# Recognition of a PqqD family protein by a nanobody

The starting design is a 124-residue nanobody that sits against a strand and a neighbouring helix of its target, a PqqD family protein. Structures and outcomes alike are computed, with prediction rather than experiment deciding each comparison.

Target sequence: MVSDPATIYPIRSEHVTWKALDGESVLLHLETGVYFSLNETGTAAWELFDGATPLAAVGEAICARFNVSAEQVRQDLFELTQTLQEEGLVEIHEDPATPPGTDRS

Starting design: QVQLVESGGGLVQPGGSLRLSCVASGFTFKYITRSDMGWFRQAPGKEREGLSLIEDETGAVTSYSDSVKGRFTISRDNAKNTVYLQMNSLKPEDTAVYYCVAIVSTKNLSGIYWGQGTQVTVSS

Predicted starting complex, target first:
Amino acid sequence: MVSDPATIYPIRSEHVTWKALDGESVLLHLETGVYFSLNETGTAAWELFDGATPLAAVGEAICARFNVSAEQVRQDLFELTQTLQEEGLVEIHEDPATPPGTDRS
Amino acid sequence: QVQLVESGGGLVQPGGSLRLSCVASGFTFKYITRSDMGWFRQAPGKEREGLSLIEDETGAVTSYSDSVKGRFTISRDNAKNTVYLQMNSLKPEDTAVYYCVAIVSTKNLSGIYWGQGTQVTVSS
Repeated sequence: MVSDPATIYPIRSEHVTWKALDGESVLLHLETGVYFSLNETGTAAWELFDGATPLAAVGEAICARFNVSAEQVRQDLFELTQTLQEEGLVEIHEDPATPPGTDRS
Repeated sequence: QVQLVESGGGLVQPGGSLRLSCVASGFTFKYITRSDMGWFRQAPGKEREGLSLIEDETGAVTSYSDSVKGRFTISRDNAKNTVYLQMNSLKPEDTAVYYCVAIVSTKNLSGIYWGQGTQVTVSS
């Protein structure tokens, strides 16, 4: 069952440290010690995975930035978020994690 | 989570042969576009040395490290998710911990996974 991208909110795991360089990024999962890399499109999406931005809105931002079709972005983001979740790099919430400007605790 | 388990290490006399195996498990990725597997080694007091990688789709093999070229051969059985290192004409200098590595990629994400290592000792 494919979840509705307007209703899911990916958030980067607090157990992951990362650094962007030249539009790409390197991630380290602090509990497993596994390194990952994201290409330019993946990095742009990753930077928006704040728990407050639904996947649909991430998709719109990627379309605008990279001039790629909405259908391609939808498919790519679906695959990316599922893979990131399986590797423990993001969590997927069905409600916004925290409204903007509210302290997270 | 991908896990790599090496086997086949041990004690061997100079001039002997060993075959290392590395079995990959935990492949839950549905969208893998590329999977390279291969071998590194680390001798005591030395930096980790890359030996070779082999690609899953083409079977393409990278250049071997000069120290093992002509003596070591990498191969892969994709049905068993296993990579092998055939080591012939072993020398004391080949004494090291041998690590399996896998680089698993989707369209936008790549991960690098390491095994725990297997000891190879070449001694009289």

Numbering is sequential along each chain and follows no antibody scheme. The binder's CDR3 loop runs beside the target strand, where Asn108, Ser110 and Ile112 form backbone hydrogen bonds with target Asn39, Ser37 and Tyr35, respectively. Binder Leu109 nestles among target Phe36, Leu38 and Leu84. At one end of this stretch, Lys107 forms a salt bridge with target Asp76. At the other, Tyr113 rests on target Val34 and hydrogen-bonds to Glu87.

CDR1 covers the helix. Its Phe29 lies against target Thr83 and Glu87, and its Tyr31 against target Glu79 and Gln82. Each trial alters the best binder so far, called the reference, and is compared with it.

## Where strand meets helix

Trial 1 makes the substitution Ile112Leu in CDR3. Should it be adopted, the target is predicted to be held far more weakly. Isoleucine pairs through its backbone with target Tyr35, whereas the leucine variant cannot be placed reliably on the target. Leucine offers the same backbone groups, so the contacts do not explain the loss. The starting design remains the reference.

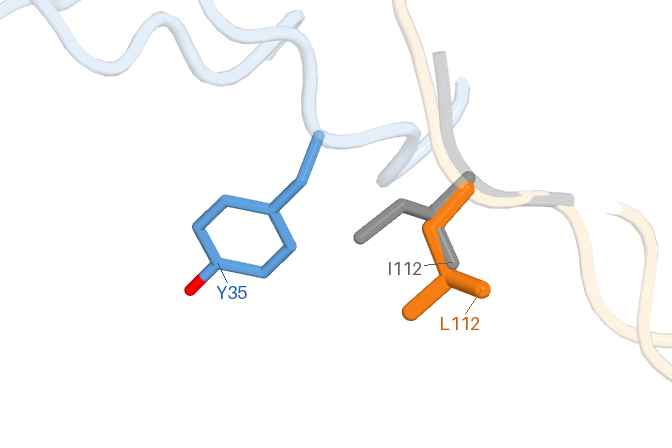
Ile112Leu beside target Tyr35, with the variant laid onto the earlier pose, the old side chain gray, the new one orange and target residues blue. Dashes in these pictures mark polar contacts in a single prediction; a bond that most other predictions lack is treated as absent in the text.

Trial 2 combines Phe29Trp in CDR1 with Gly111Ala in CDR3, and the predicted effect is favorable for binding. Tryptophan keeps the contacts with target Thr83 and Glu87, reaches Phe36 and adds a hydrogen bond to Glu87. Where glycine only grazes the strand, alanine sets a methyl group against target Phe36. Binder Leu109 also gains contact with target Thr83. Both substitutions plausibly fill space between strand and helix, though neither can be credited alone. The pair is carried forward in the new reference.

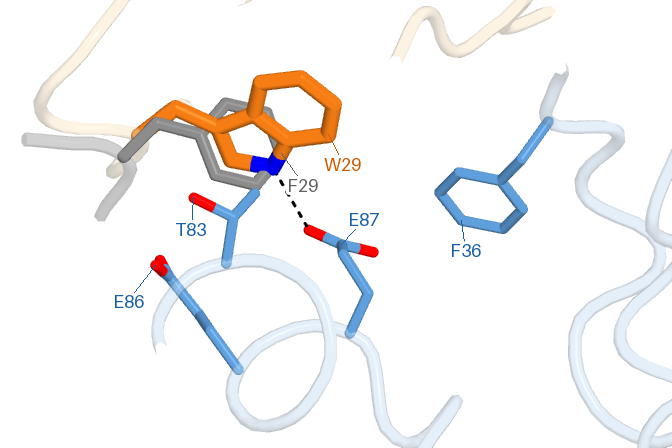
Phe29Trp with target Phe36, Thr83, Glu86 and Glu87.

Here is what Trp29Tyr does to the binder in trial 3: it lowers predicted affinity. Tyrosine still touches target Thr83 and Glu87 and hydrogen-bonds to the latter, but it no longer reaches Phe36. This suggests that the breadth of the indole ring matters beyond its ability to donate a hydrogen bond. Trp29 stays.

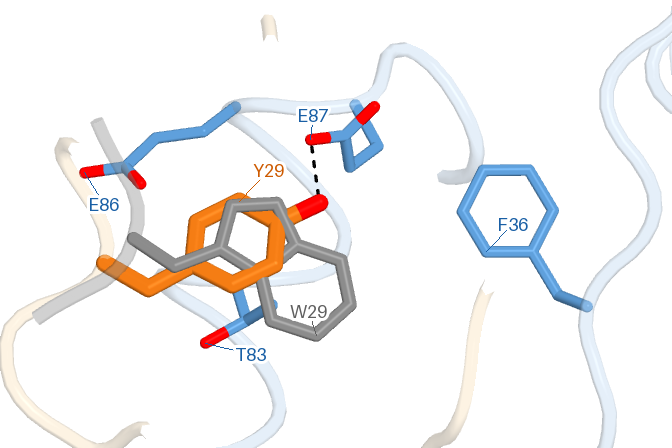
Trp29Tyr with target Phe36, Thr83, Glu86 and Glu87.

## CDR3 along the target strand

In trial 4, Ile112Leu, now made in the current reference, leaves the modelled binder about as sticky toward the target as before. The backbone bond to target Tyr35 persists. The contrast with trial 1 suggests that an interface containing Trp29 and Ala111 can absorb a change that the starting interface cannot. The reference keeps isoleucine.

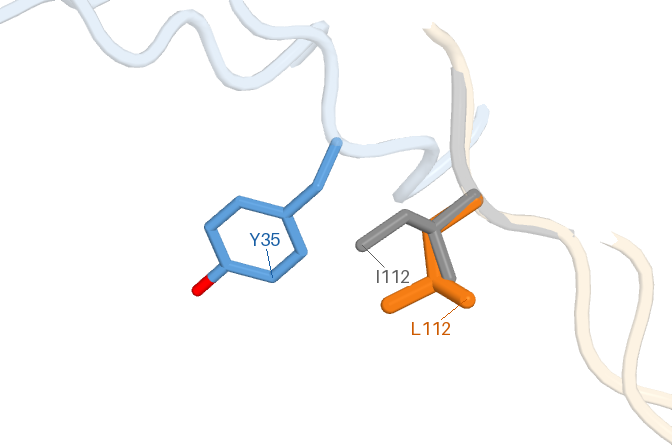
Ile112Leu beside target Tyr35.

Trial 5 pairs Thr28Val in CDR1 with Tyr113Ser in CDR3. Should both be adopted, the target is expected to be held more weakly. Valine lacks the hydroxyl of threonine, and the hydrogen bond to target Glu86 disappears. Serine scarcely reaches target Val34, on which the tyrosine rests. Either loss could be responsible, and a new contact between binder Trp114 and target Tyr35 does not compensate. Neither substitution is kept.

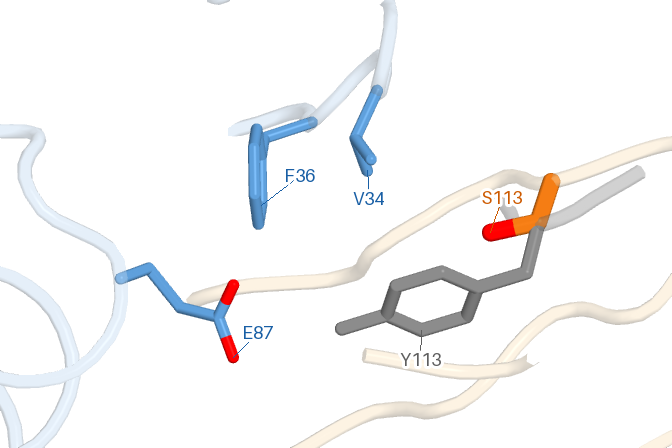
Tyr113Ser with target Val34, Phe36 and Glu87.

For Ala111Val, in trial 6, the computed effect is roughly neutral for binding. Valine touches target Phe36 as alanine does, but neighbouring binder Ile112 loses its backbone bond to target Tyr35. The larger nonpolar group may offset a small disturbance of the strand pairing. Alanine is retained.

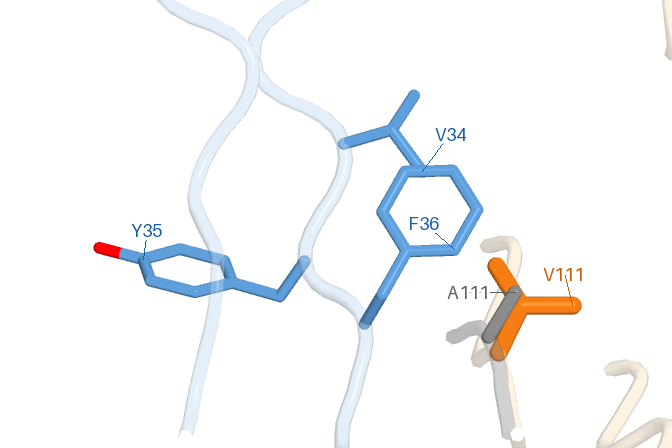
Ala111Val with target Val34, Tyr35 and Phe36.

Trial 7 introduces Leu109Ile, which keeps predicted affinity essentially unchanged. Isoleucine preserves the contacts with target Phe36, Leu38, Thr83 and Leu84, and also touches Leu80. This largely hydrophobic pocket appears to accept either isomer, and the extra contact brings no evident benefit. The reference keeps leucine.

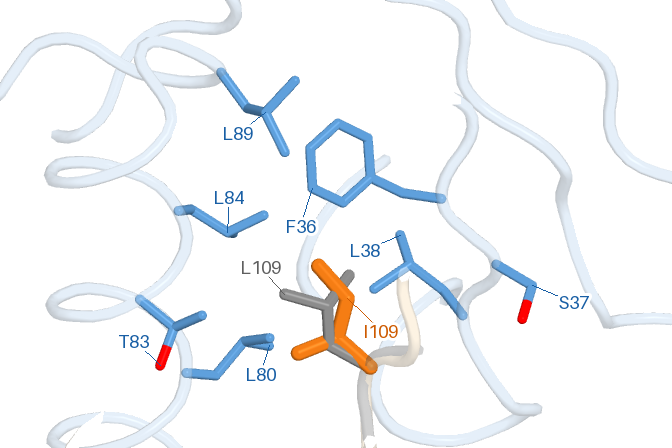
Leu109Ile among target Phe36, Leu38, Leu80, Thr83 and Leu84.

In trial 8, Ser110Tyr renders the modelled binder less sticky toward the target. The backbone bond to target Ser37 survives, and tyrosine additionally leans on that residue. No lost contact accounts for the decline, although a bulky side chain may be awkward to accommodate here. Serine stays.

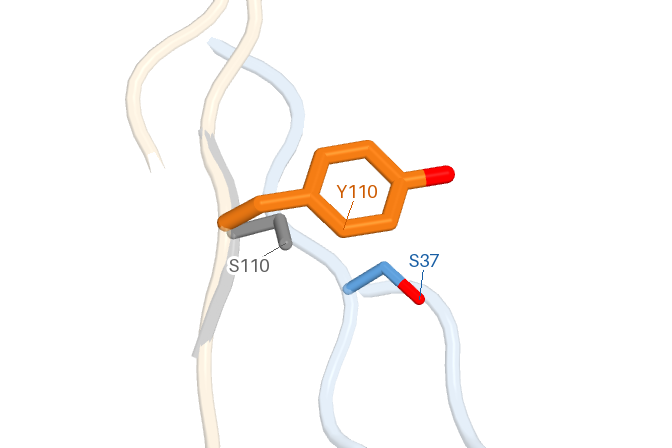
Ser110Tyr beside target Ser37.

Trial 9 makes Ser110Met at the same site. Should it be adopted, the predicted hold on the target will be weaker. The backbone bond to target Ser37 again persists, but binder Trp29 loses contact with target Phe36. Since a ring and a flexible chain both fare worse than serine, the position probably prefers a small residue. The reference is unchanged.

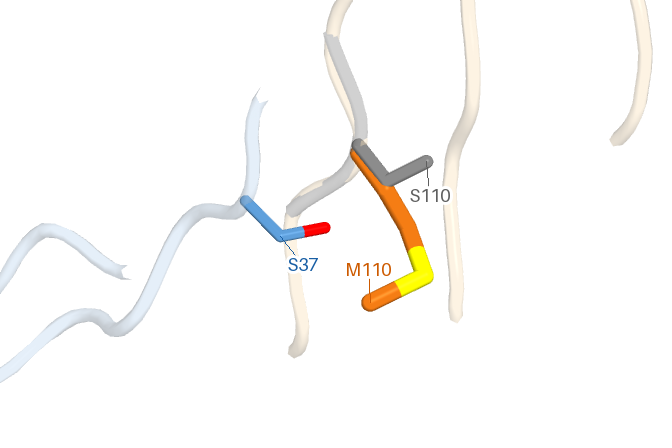
Ser110Met beside target Ser37.

## The helix face and the adjoining CDR3 contacts

Trial 10 combines Trp29Ser with Tyr31Arg, and the predicted effect is strongly unfavorable for binding. Serine keeps none of tryptophan's contacts with target Phe36, Thr83 and Glu87. Arginine stays against target Glu79, exchanging tyrosine's hydrogen bond to Gln82 for one to Thr83 and a salt bridge with Glu86. In CDR3, Asn108 gains contact with target Leu80, while Leu109 parts from target Thr83. New polar bonds seem a poor replacement for the aromatic surfaces, though the cost of each substitution is not isolated. Both are set aside.

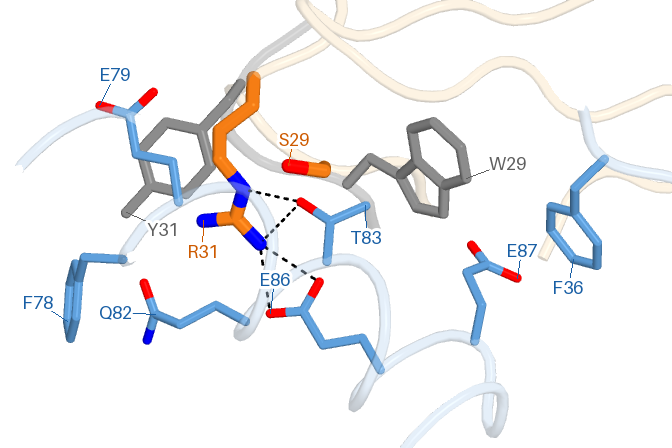
Trp29Ser and Tyr31Arg with target Phe36, Glu79, Gln82, Thr83, Glu86 and Glu87.

Here is what Leu109Gln does in trial 11: it sharply lowers predicted affinity. Leucine lies among target Phe36, Leu38, Thr83 and Leu84, whereas no dependable bound arrangement emerges for the glutamine variant. Burying an amide without hydrogen-bond partners is costly. Together with the tolerance of isoleucine, the result suggests that this pocket needs a nonpolar occupant. Leu109 stays.

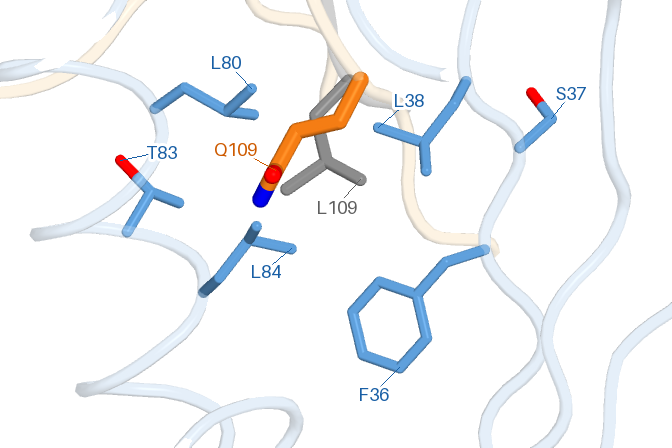
Leu109Gln, laid onto the earlier pose, among target Phe36, Leu38, Leu80, Thr83 and Leu84.

In trial 12, Asn108Ser and Ile112Leu together make the modelled binder neither appreciably more nor less sticky. Both positions keep their backbone bonds, to target Asn39 and Tyr35. Asparagine's additional hydrogen bond and packing with target Asn39 disappear, as does the packing of binder Lys107 against target Asp76. Those contacts appear dispensable in this combination. The reference stands.

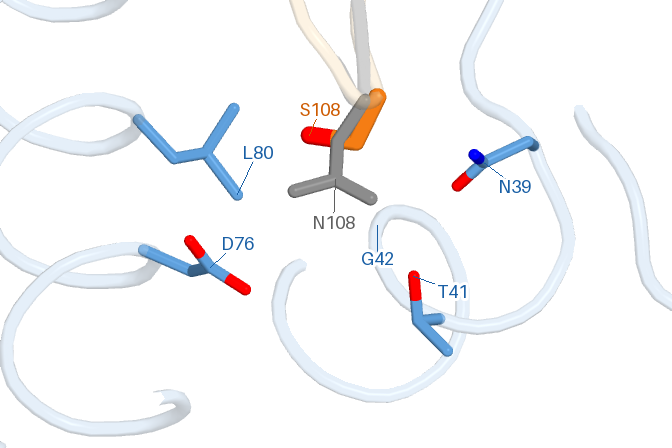
Asn108Ser with target Asn39, Thr41, Gly42, Asp76 and Leu80.

Trial 13 pairs Trp29Asp with Tyr113Trp. Should they be adopted, the target is predicted to be held far more weakly. Aspartate touches and hydrogen-bonds to target Thr83, but gives up Phe36 and Glu87 and brings a negative charge close to Glu86. Binder Trp113 preserves the contact with target Val34, and binder Asn108 gains one with target Leu80. Lost packing and charge repulsion at position 29 offer the likelier explanation, although Tyr113Trp may contribute. Neither is kept.

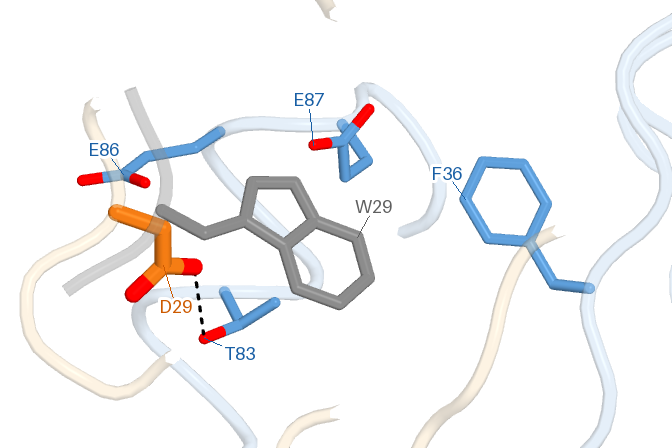
Trp29Asp with target Phe36, Thr83, Glu86 and Glu87.

For Tyr31Asn with Tyr113Leu, in trial 14, the computed effect is unfavorable for binding. Asparagine touches and hydrogen-bonds to target Glu79, but loses tyrosine's bond to Gln82. Leucine still meets target Val34. The smaller side chains may cover these surfaces less well than the rings do, with the cost falling at either position or both. The tyrosines remain.

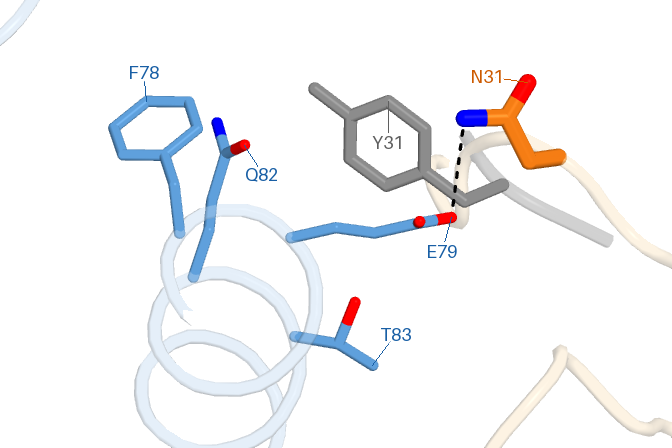
Tyr31Asn with target Phe78, Glu79, Gln82 and Thr83.

## CDR1, CDR2 and the surroundings of the interface

Trial 15 introduces Ser35Val in the binder's CDR1, and it raises predicted affinity. Neither residue makes lasting contact with the target, so the interface does not explain the gain. Valine favors extended backbones and might improve packing within the nanobody, but this is conjecture. The variant becomes the reference.

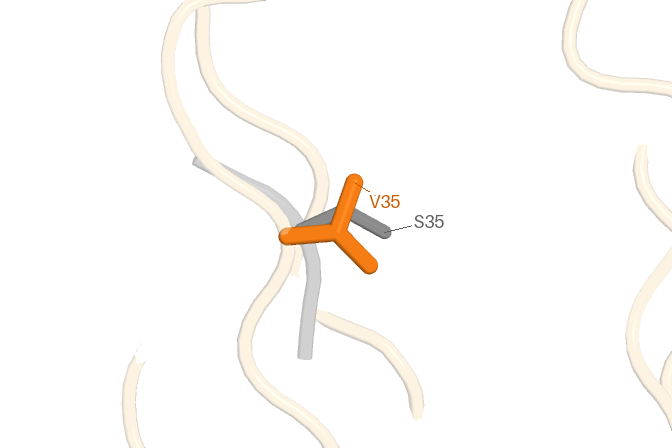
Ser35Val in the binder, with no target residue near enough to be drawn.

In trial 16, Thr28Arg and Tyr31Lys render the modelled binder less sticky toward the target. Arginine loses threonine's hydrogen bond to target Glu86 and finds no stable partner. Lysine stays against target Glu79 and forms a salt bridge with it, but surrenders tyrosine's packing and hydrogen bond with Gln82. Even on this acidic helix, added positive charge apparently fails to make up for lost fit. The pair is not carried forward.

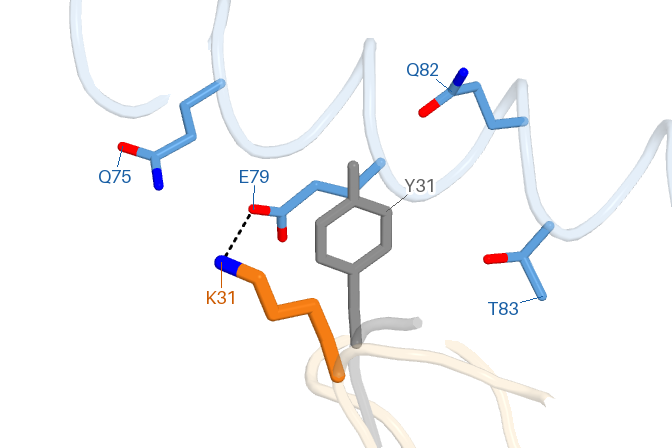
Tyr31Lys with target Gln75, Glu79, Gln82 and Thr83.

Trial 17 makes Asp56Met in CDR2. Should it be adopted, the target is expected to be held more tightly. Neither side chain consistently touches the target, so the contacts supply no reason. Removing a negative charge might suit the acidic target surface, or methionine might help settle the binder's own loops. This variant becomes the reference.

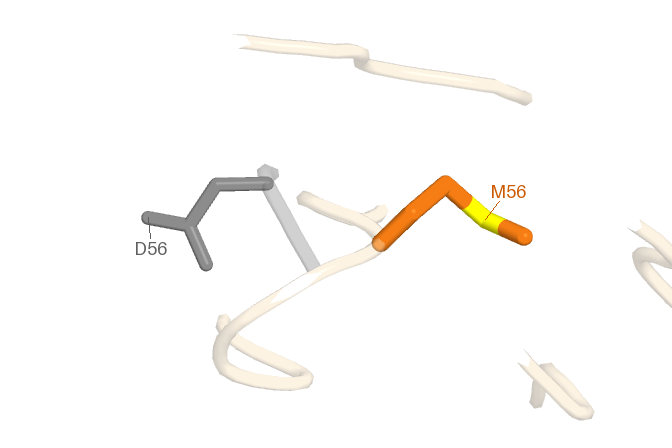
Asp56Met, with the old binder laid onto the new pose and no target residue near enough to be drawn.

For Trp29Asn, in trial 18, the predicted effect is unfavorable for binding. Asparagine hydrogen-bonds to target Thr83 and touches Glu86, but loses Phe36 and Glu87. Binder Tyr113 picks up a hydrogen bond to target Glu87, while binder Leu109 loses contact with target Thr83. Every alternative to tryptophan seen here lacks the contact with target Phe36, which supports the inference that spanning helix and strand matters. Trp29 is retained.

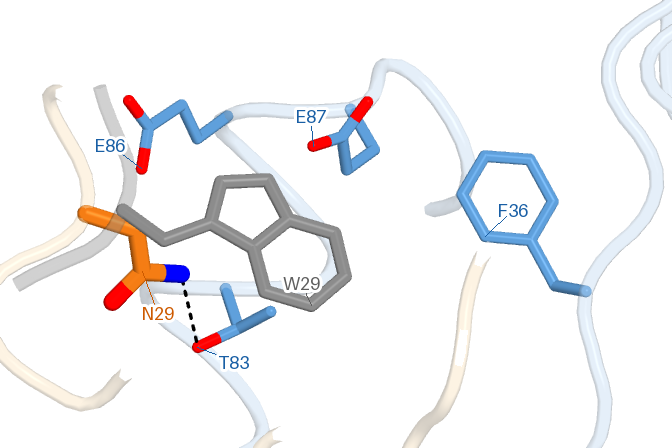
Trp29Asn with target Phe36, Thr83, Glu86 and Glu87.

## The interface as a whole

The best design is the reference from trial 17, carrying Phe29Trp, Ser35Val, Asp56Met and Gly111Ala. It is predicted to bind far better than the starting design, and its interface is modelled with confidence.

Final design: QVQLVESGGGLVQPGGSLRLSCVASGFTWKYITRVDMGWFRQAPGKEREGLSLIEMETGAVTSYSDSVKGRFTISRDNAKNTVYLQMNSLKPEDTAVYYCVAIVSTKNLSAIYWGQGTQVTVSS

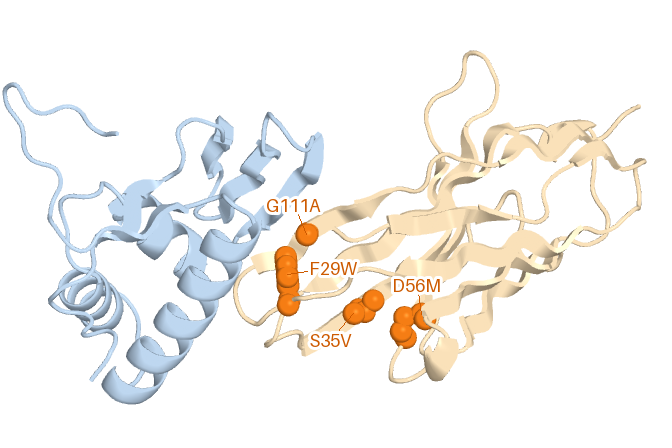
The final complex, with the target pale blue, the binder pale orange and side chains that differ from the start as orange spheres.

The predictions favor a binder that pairs its CDR3 backbone with target Tyr35, Ser37 and Asn39 and surrounds target Phe36 with nonpolar surface. On the binder, this calls for leucine or isoleucine at 109, tryptophan at 29 and a compact residue such as alanine or valine at 111. Serine is preferred at 110, while 108 and 112 tolerate modest changes once Trp29 and Ala111 are present.

Around this core, the favored binder keeps Thr28 bonded to target Glu86, Tyr31 against target Glu79 and Gln82, and Tyr113 on target Val34, although the evidence for these comes only from paired substitutions. Binder Lys107 retains its salt bridge with target Asp76 but is never varied. Binder Val35 and Met56 improve predicted binding without steady contact of their own.

The predictions disfavor a polar residue at binder position 109, bulk at 110, and a smaller or acidic residue at 29. They also weigh against trading the aromatic and hydrogen-bonding contacts of CDR1 for positive charge simply because the target helix is acidic.